The target was a putative pre-16S rRNA nuclease from a Candidatus Saccharibacteria bacterium.

Target sequence: MTQREYILGIDYGAQRVGVAVAHEVARLPRPLQTLKNDGSLMQQLEVLVNQESVARIVVGVPRNMDGSSSEQSSACEAFANELGGRVDVPVQTFDETLSSVEAEAALKRIGKPYSKPDIDAMAASLILERYITEGANA

Starting nanobody, numbered sequentially along the chain: EVQLQASGGGLVQPGGSLRLSCAASGITFSDYWMSWYRQAPGKQREVVATINITGLAYYQDSVEGRFTISRDMAKNTVYLQMNSLKPEDTAVYFCNAFLLGRSGAEYWGQGTQVTVSS

Computed backbone of the complex, before any changes:
């Protein structure tokens, strides 16, 4: 009982995948970890969904500034579809353009030491932060 | 045009309190990380406190437990409540707004002087 407590946020990249969580009620995103984008990725995500009591998943999809699709946005959508077939919770996409520069700028404002993997996990946390805030405005 | 107006600085004795205010126009805080920075004479500017868009706050270790960042969305204002002030808190304090996901737009307020001295 109760897979309905947390939202998992994902920043999907060709080599690395950033992961973050936010509690459905408290709605305070935090970075969780960074995974390698290799053959074990889907299994690791299935494990995280159970371990973190995830109710639903949000995958960030970068768009060009004019709103058009790119190869990266198509890869993120394909990833979200594949993940939706693997897990027993809803998976949705969220249009967001975030860079590692912006994720690192956020880490600098926290003022604590960080490593390169922390940047990827922070990007996922920022995706959730925007998702939660835009949902409140809708 | 975006403007950040910082105020509330002054001279206070050690152990005293001050509340800094940063009122914003031209932006709405809902999309911005808001921070207070300080710069003491001869030192680099450093982040003191940050509040993210969901309301989660972060603090420099030396001020945690003494300072509280907060915001009033209706007044479009961010605050820094500074308690148990020490001489090493003497600095010019600046507010900063950082927009995520839109080229990382950043805005600075003018500084407000805080002096902690007998």
């Amino acid at each position: 009982m109760t897979q309905r407590e947390y939202i998992l946020g994902i920043d999907y990249g060709a080599q690395r995948v950033g992961v973050a969580v936010a509690h459905e009620v408290a709605r305070l995103p935090r970075p969780l970890q960074t995974l390698k984008n290799d053959g074990s990725l889907m299994q690791q995500l299935e494990v995280l969904v159970n371990q973190e009591s995830v109710a639903r998943i949000v995958v960030g999809v970068p768009r060009n500034m004019d709103g058009s699709s790119s190869e990266q946005s198509s890869a993120c959508e394909a990833f979200a579809n594949e993940l939706g077939g693997r897990v027993d919770v809803p998976v949705q996409t969220f249009d967001e353009t975030l860079s590692s520069v912006e994720a690192e700028a956020a880490l600098k404002r926290i003022g604590k030491p960080y490593s390169k993997p922390d940047i990827d996990a922070m990007a996922a946390s920022l995706i959730l932060e925007r998702y939660i805030t835009e949902g409140a405005n809708a | 045009e975006v403007q950040l107006q910082a105020s509330g600085g002054g001279l206070v004795q050690p152990g005293g309190s001050l509340r800094l205010s940063c009122a914003a126009s031209g932006i709405t805080f809902s999309d911005y990380w808001m921070s207070w920075y300080r710069q003491a004479p001869g030192k680099q500017r450093e982040v003191v406190a940050t509040i993210n868009i969901t309301g989660l706050a972060y603090y420099q270790d030396s001020v945690e437990g003494r300072f509280t960042i907060s915001r009033d969305m209706a007044k479009n204002t961010v605050y820094l409540q500074m308690n148990s002030l020490k001489p090493e808190d003497t600095a010019v304090y600046f507010c900063n707004a950082f927009l995520l996901g839109r080229s990382g737009a950043e805005y600075w307020g003018q500084g407000t002087q805080v002096t902690v001295s007998s």

The structures and binding effects described here are computed, so they are informed guesses rather than measurements.

## Trial 1

Tyr58Trp + Phe98Leu + Ser103Glu changed three binder residues. Tyr58 had rested on target Ile110 and Phe98 on Ala105 and Arg109, while Ser103 grazed Glu102. Adding these mutations was predicted to make binding much weaker. No reliable pose emerged, leaving the cause unclear, though Glu103 may have repelled target Glu102.

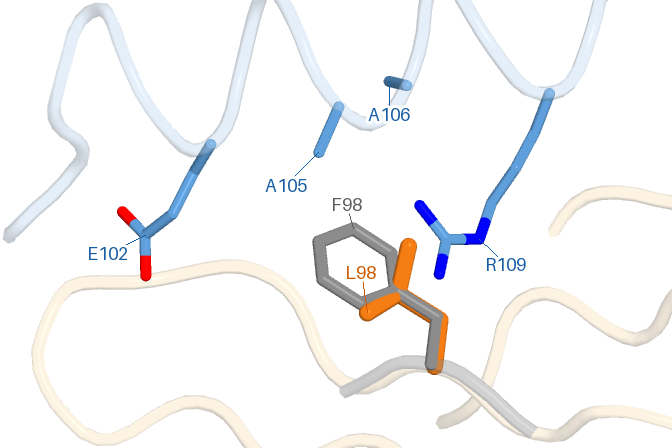
Phe98Leu overlaid on the starting pose near target Ala105 and Arg109, with the old side chain gray, the new one orange and target residues blue. The close-ups each come from a single predicted structure, whose polar contacts are dashed; some don't hold up in repeat predictions, and the text doesn't count them.

## Trial 2

Thr54Trp + Leu100His replaced a CDR2 threonine lying against target Pro29 and Glu129, and a CDR3 leucine against Leu126. The pair was predicted to be highly unfavorable. The complex became uncertain, perhaps because tryptophan was too bulky or histidine too polar.

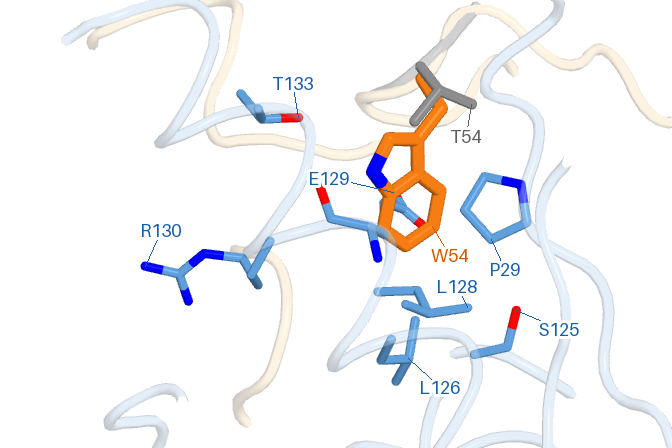
Thr54Trp overlaid on the starting pose near target Pro29 and Glu129.

## Trial 3

Thr54Val + Leu100Ile altered the same two contacts while preserving side-chain size. With these mutations, predicted recognition of the target improved, and the variant became the current lead.

Val54 packed against target Leu28 and Pro29, Ile100 reached both Leu126 and Arg130, and binder Asp31 gained a salt bridge to Arg130. Swapping threonine's hydroxyl for a methyl plausibly suited the nonpolar loop, although either mutation could have driven the gain.

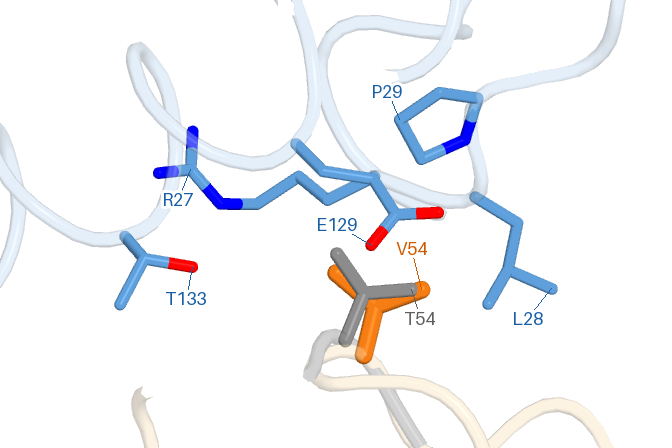
Thr54Val beside target Leu28, Pro29 and Glu129.

## Trial 4

Next came Thr50Trp + Gly101Ala + Gly104Tyr. Thr50 had packed against target Arg109 and hydrogen-bonded to its backbone, and both CDR3 glycines had made backbone hydrogen bonds to Glu102. Adding the trio weakened predicted binding sharply. The model found no convincing arrangement. Each mutation added bulk where space may have been scarce.

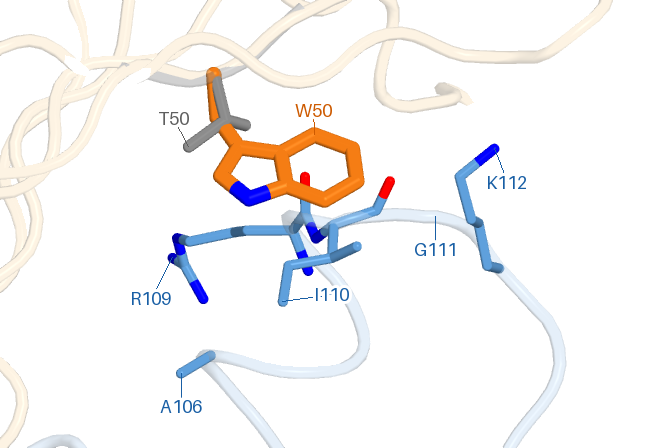
Thr50Trp overlaid on the lead's pose near target Arg109 and Ile110.

## Trial 5

Thr50Tyr + Tyr58Phe + Phe98Glu changed binder Thr50 at target Arg109, Tyr58 at Ile110, and Phe98 at Glu102, Ala105 and Arg109. The combination was computed to be very unfavorable, with no dependable pose. Tyr50 may have crowded the helix, or Glu98 may have been poorly suited to an alanine and another glutamate.

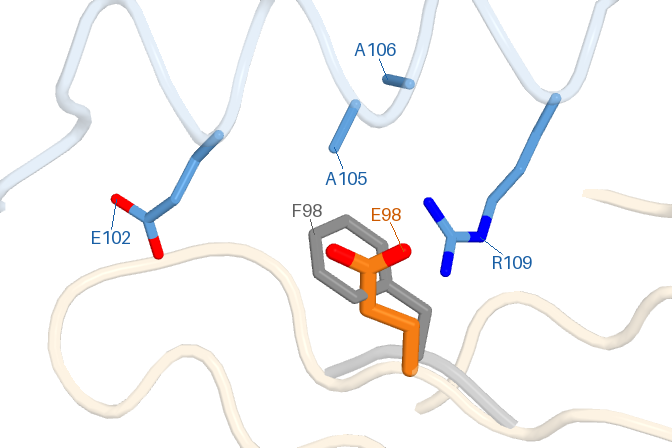
Phe98Glu overlaid on the lead's pose near target Glu102, Ala105 and Arg109.

## Trial 6

Ile53Gln + Ile100Leu replaced the isoleucines contacting target Glu129 and the Leu126/Arg130 pair, respectively. With both in place, predicted recognition deteriorated greatly.

The binder shifted, and neither new residue kept a steady contact. Binder Asp31 lost its salt bridge, and Trp33 lost its hydrogen bond to target Glu129 and its packing on Arg109. One or both isoleucines had probably helped seat the loops.

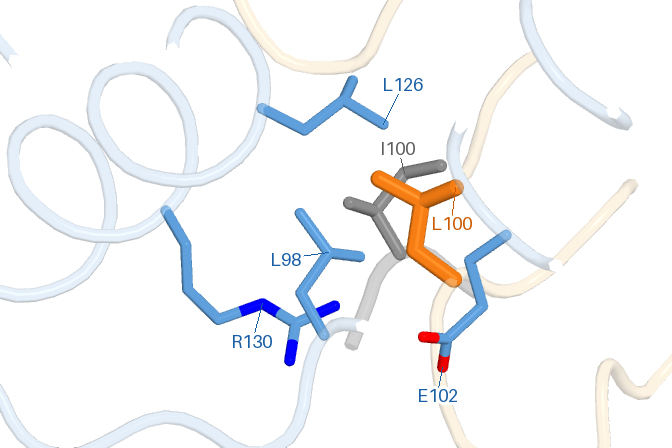
Ile100Leu with target Leu126 and Arg130.

## Trial 7

Asp31Lys + Asn52Phe + Ile100Leu altered the CDR1 salt bridge to target Arg130, a CDR2 hydrogen bond to Glu129, and the packing on Leu126 and Arg130. Adding them was expected to make binding far weaker.

Lys31 found no stable partner, Phe52 lay against target Ala106 and Ile110, and Leu100 left Leu126. Binder Trp33 stopped packing on Ile110 and Glu129. Reversing the charge facing Arg130 likely contributed.

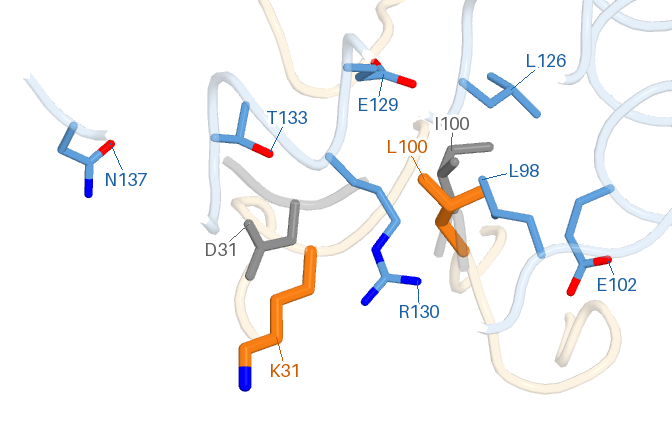
Ile100Leu and Asp31Lys near target Leu126 and Arg130.

## Trial 8

Ile53Tyr + Leu99Val changed one residue that touched target Glu129 and one with no lasting target contact. The prediction was strongly unfavorable, and the binder's placement was uncertain. The tyrosine ring may not have fitted, or valine may have reshaped CDR3.

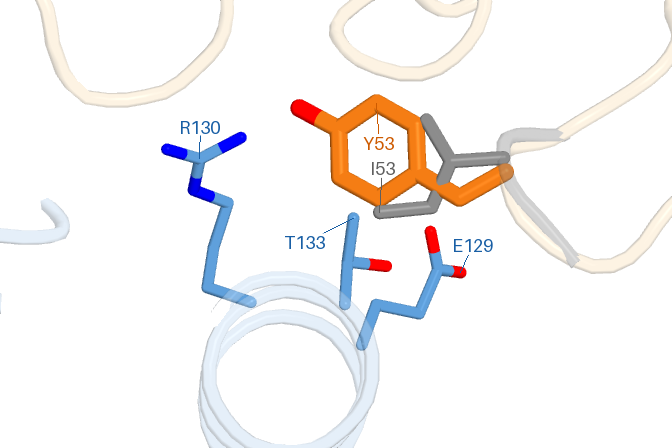
Ile53Tyr overlaid on the lead's pose near target Glu129 and Thr133.

## Trial 9

Asn52Met + Ile53Leu + Phe98Leu replaced two CDR2 residues at target Glu129, along with the ring covering Glu102, Ala105 and Arg109. Predicted recognition improved, making this the current lead.

Met52 gave up the hydrogen bond to target Glu129 but still packed against it, while the backbones of Leu53 and Val54 now bonded to that glutamate. Leu53 also reached Thr133, and Leu98 sat on Ala105, Ala106 and Arg109. Closer nonpolar packing and the backbone bonds may have outweighed the losses, which included both glycine bonds to Glu102. Phe98Leu had also appeared in trial 1, a reminder that a combination's outcome does not grade each mutation.

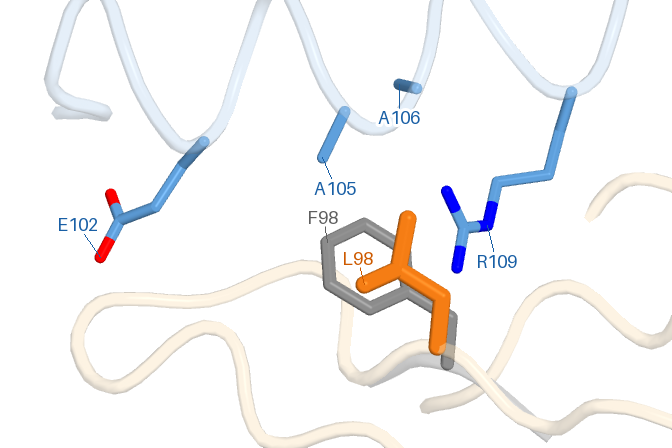
Phe98Leu against target Ala105, Ala106 and Arg109.

## Trial 10

Leu53Ser + Val54Pro + Gly104Lys changed both residues whose backbones bonded to target Glu129, plus a glycine skimming Glu102. Adding these made predicted binding much weaker, and no trustworthy complex formed. Proline lacks a backbone NH to donate and serine offers little packing surface, so the grip on Glu129 may have failed.

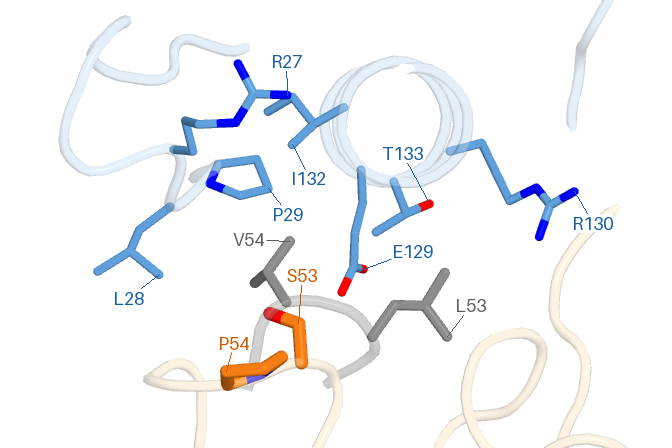
Val54Pro and Leu53Ser overlaid on the lead's pose near target Pro29, Glu129 and Thr133.

## Trial 11

Leu53Pro + Val54Thr + Glu106Asp changed the same CDR2 pair and shortened the binder's salt-bridge partner for target Arg109. The set was modelled as highly unfavorable.

Asp106 kept the bridge, but both backbone bonds to target Glu129 vanished, as did contacts with Leu28 and Thr133. Binder Asp31 and Ile100 also let go of Arg130. A distorted CDR2 seemed the likeliest explanation.

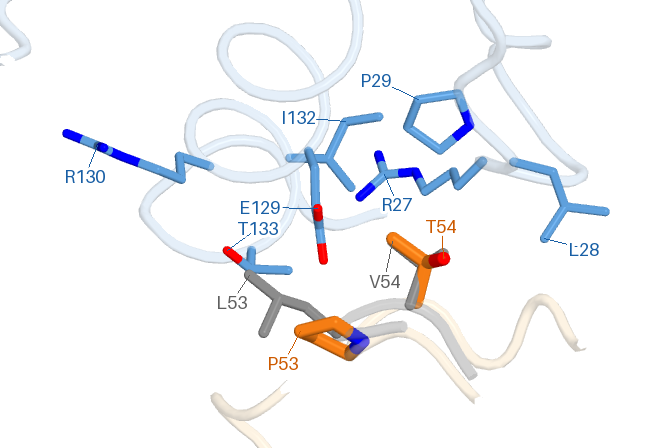
Val54Thr and Leu53Pro near target Pro29, Glu129 and Thr133.

## Trial 12

Leu98Phe + Ile100Leu + Glu106Asp altered three CDR3 residues. Leu98 had covered target Ala105, Ala106 and Arg109, Ile100 had met Leu126 and Arg130, and Glu106 had paired with Arg109. Predicted recognition deteriorated. All three replacements kept the same partners, so the contacts did not explain the decline.

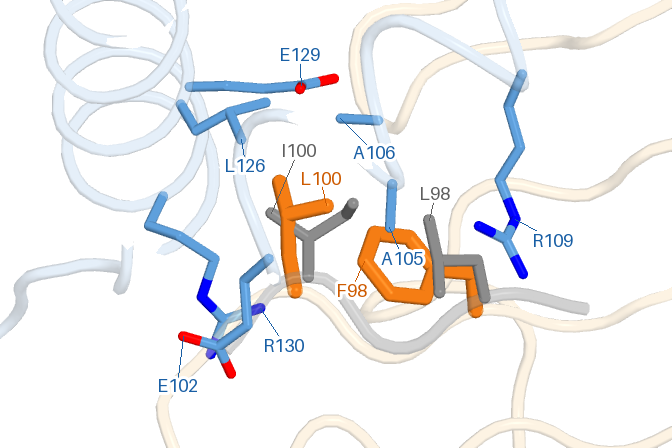
Ile100Leu and Leu98Phe near target Ala105, Arg109, Leu126 and Arg130.

## Trial 13

Gly101His + Arg102Gln replaced a glycine that brushed target Glu96, Leu98 and Glu102, and an arginine lying on Met65 near the like-charged Arg63. Adding the pair was predicted to weaken binding.

His101 packed against target Leu126 and Arg130 and hydrogen-bonded to Glu129, while Gln102 made only glancing contacts. However, binder Asp31 lost its salt bridge, Trp33 left target Ile110, and binder Leu98 left Ala106. The new contacts apparently came at the expense of better ones.

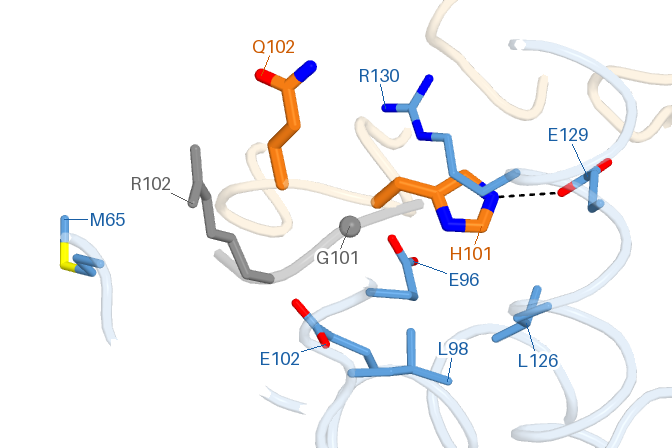
Gly101His and Arg102Gln near target Leu126, Glu129 and Arg130.

## Trial 14

Leu98Glu + Ile100Val changed the CDR3 side chains resting on the target's Ala105/Ala106/Arg109 and Leu126/Arg130 patches. This was computed to be very unfavorable and gave no credible pose. As in trial 5, a charge at binder position 98 may have been costly to bury, and valine may have underfilled its site.

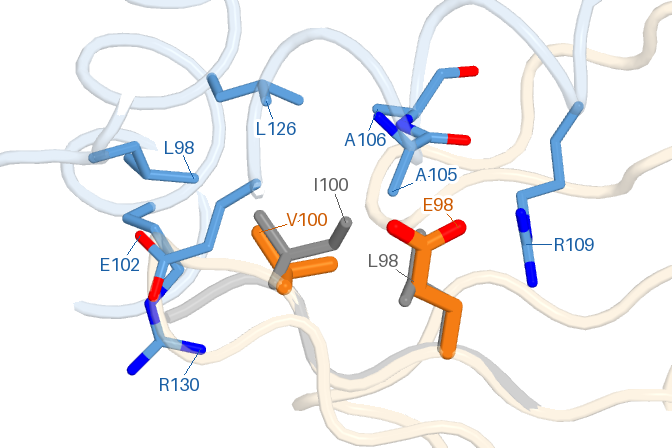
Leu98Glu and Ile100Val overlaid on the lead's pose near target Ala105, Arg109 and Leu126.

## Trial 15

Leu56Tyr + Arg102Lys replaced a CDR2 leucine that only just reached target Leu28, and the arginine near Met65 and Arg63. Predicted recognition improved, and this variant became the current lead.

Tyr56 packed against target Leu28, and binder Met52 gained contacts with Leu28 and Pro29. Lys102 formed a salt bridge with Glu134 and a backbone hydrogen bond to Glu96, while binder Gly104 regained its bond to Glu102. Together these probably offset a few lost contacts and the lysine's closeness to target Arg130.

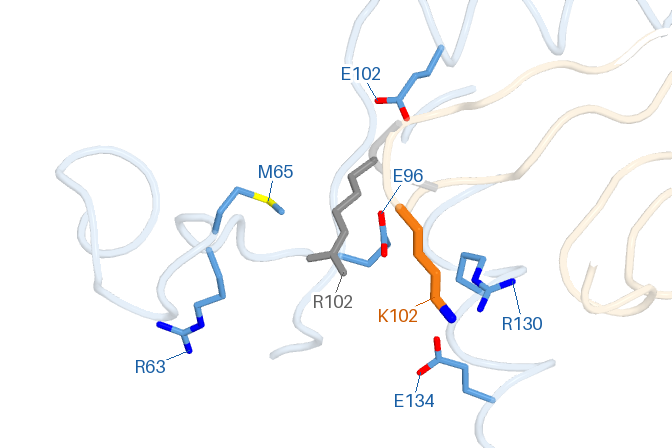
Arg102Lys among target Glu96, Arg130 and Glu134.

## Trial 16

Thr50Asn + Tyr59Phe changed the threonine bonded to target Arg109's backbone and a tyrosine grazing Lys112. Adding them was expected to make binding far weaker, and the pose became unreliable. Since Trp, Tyr and Asn at binder position 50 all accompanied this result, threonine's compact shape and hydroxyl may have mattered, though it was never changed alone.

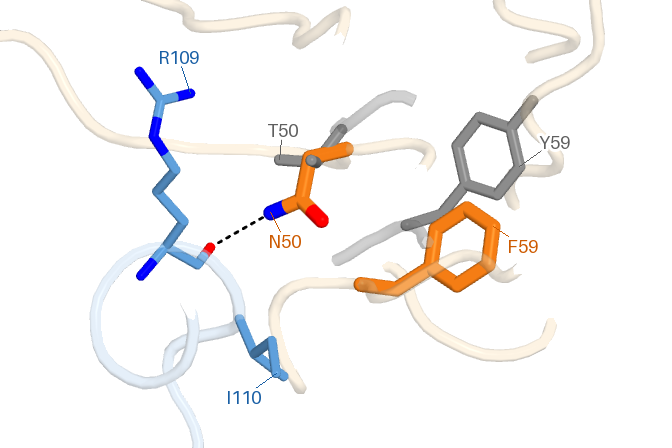
Thr50Asn and Tyr59Phe overlaid on the lead's pose near target Arg109 and Ile110.

## What this target wants

The best design came from trial 15 and carried Asn52Met + Ile53Leu + Thr54Val + Leu56Tyr + Phe98Leu + Leu100Ile + Arg102Lys. It had a confidently modelled interface and was predicted to bind far better than the starting nanobody.

Final sequence: EVQLQASGGGLVQPGGSLRLSCAASGITFSDYWMSWYRQAPGKQREVVATIMLVGYAYYQDSVEGRFTISRDMAKNTVYLQMNSLKPEDTAVYFCNALLIGKSGAEYWGQGTQVTVSS

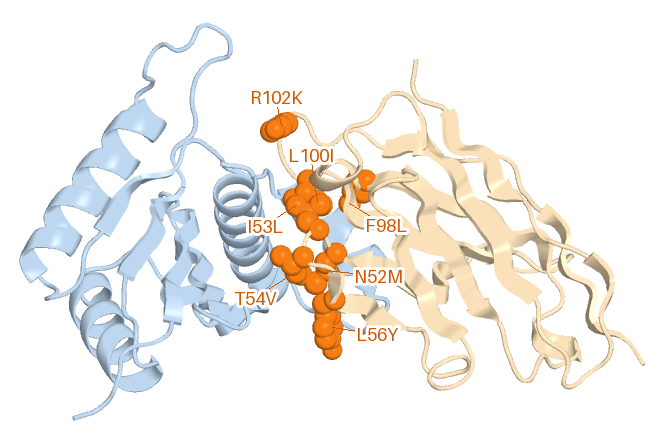
The final complex, with the target pale blue, the binder pale orange and the changed side chains as orange spheres.

The predictions favored medium-sized nonpolar side chains against the target's helices: binder Leu98 over Ala105 and Ala106, and Ile100 against Leu126 and Arg130. Binder Trp33 spanned the helices, with Tyr58 on target Ile110. In CDR2, they favored Met52, Val54 and Tyr56 against the target's Leu28/Pro29 loop, with the backbones of Leu53 and Val54 free to bond to Glu129.

Target Arg109 was the other hub, held by binder Thr50, Asn96 and Glu106. Complementary charges completed the interface: binder Asp31 with target Arg130, Asp61 with Lys112, and Lys102 with Glu134.

Because mutations always came in groups, the warnings are inferences. The predictions disfavored combinations that replaced Thr50, put proline or large rings at binder positions 53 and 54, placed glutamate at 98, reversed Asp31's charge or exchanged Ile100.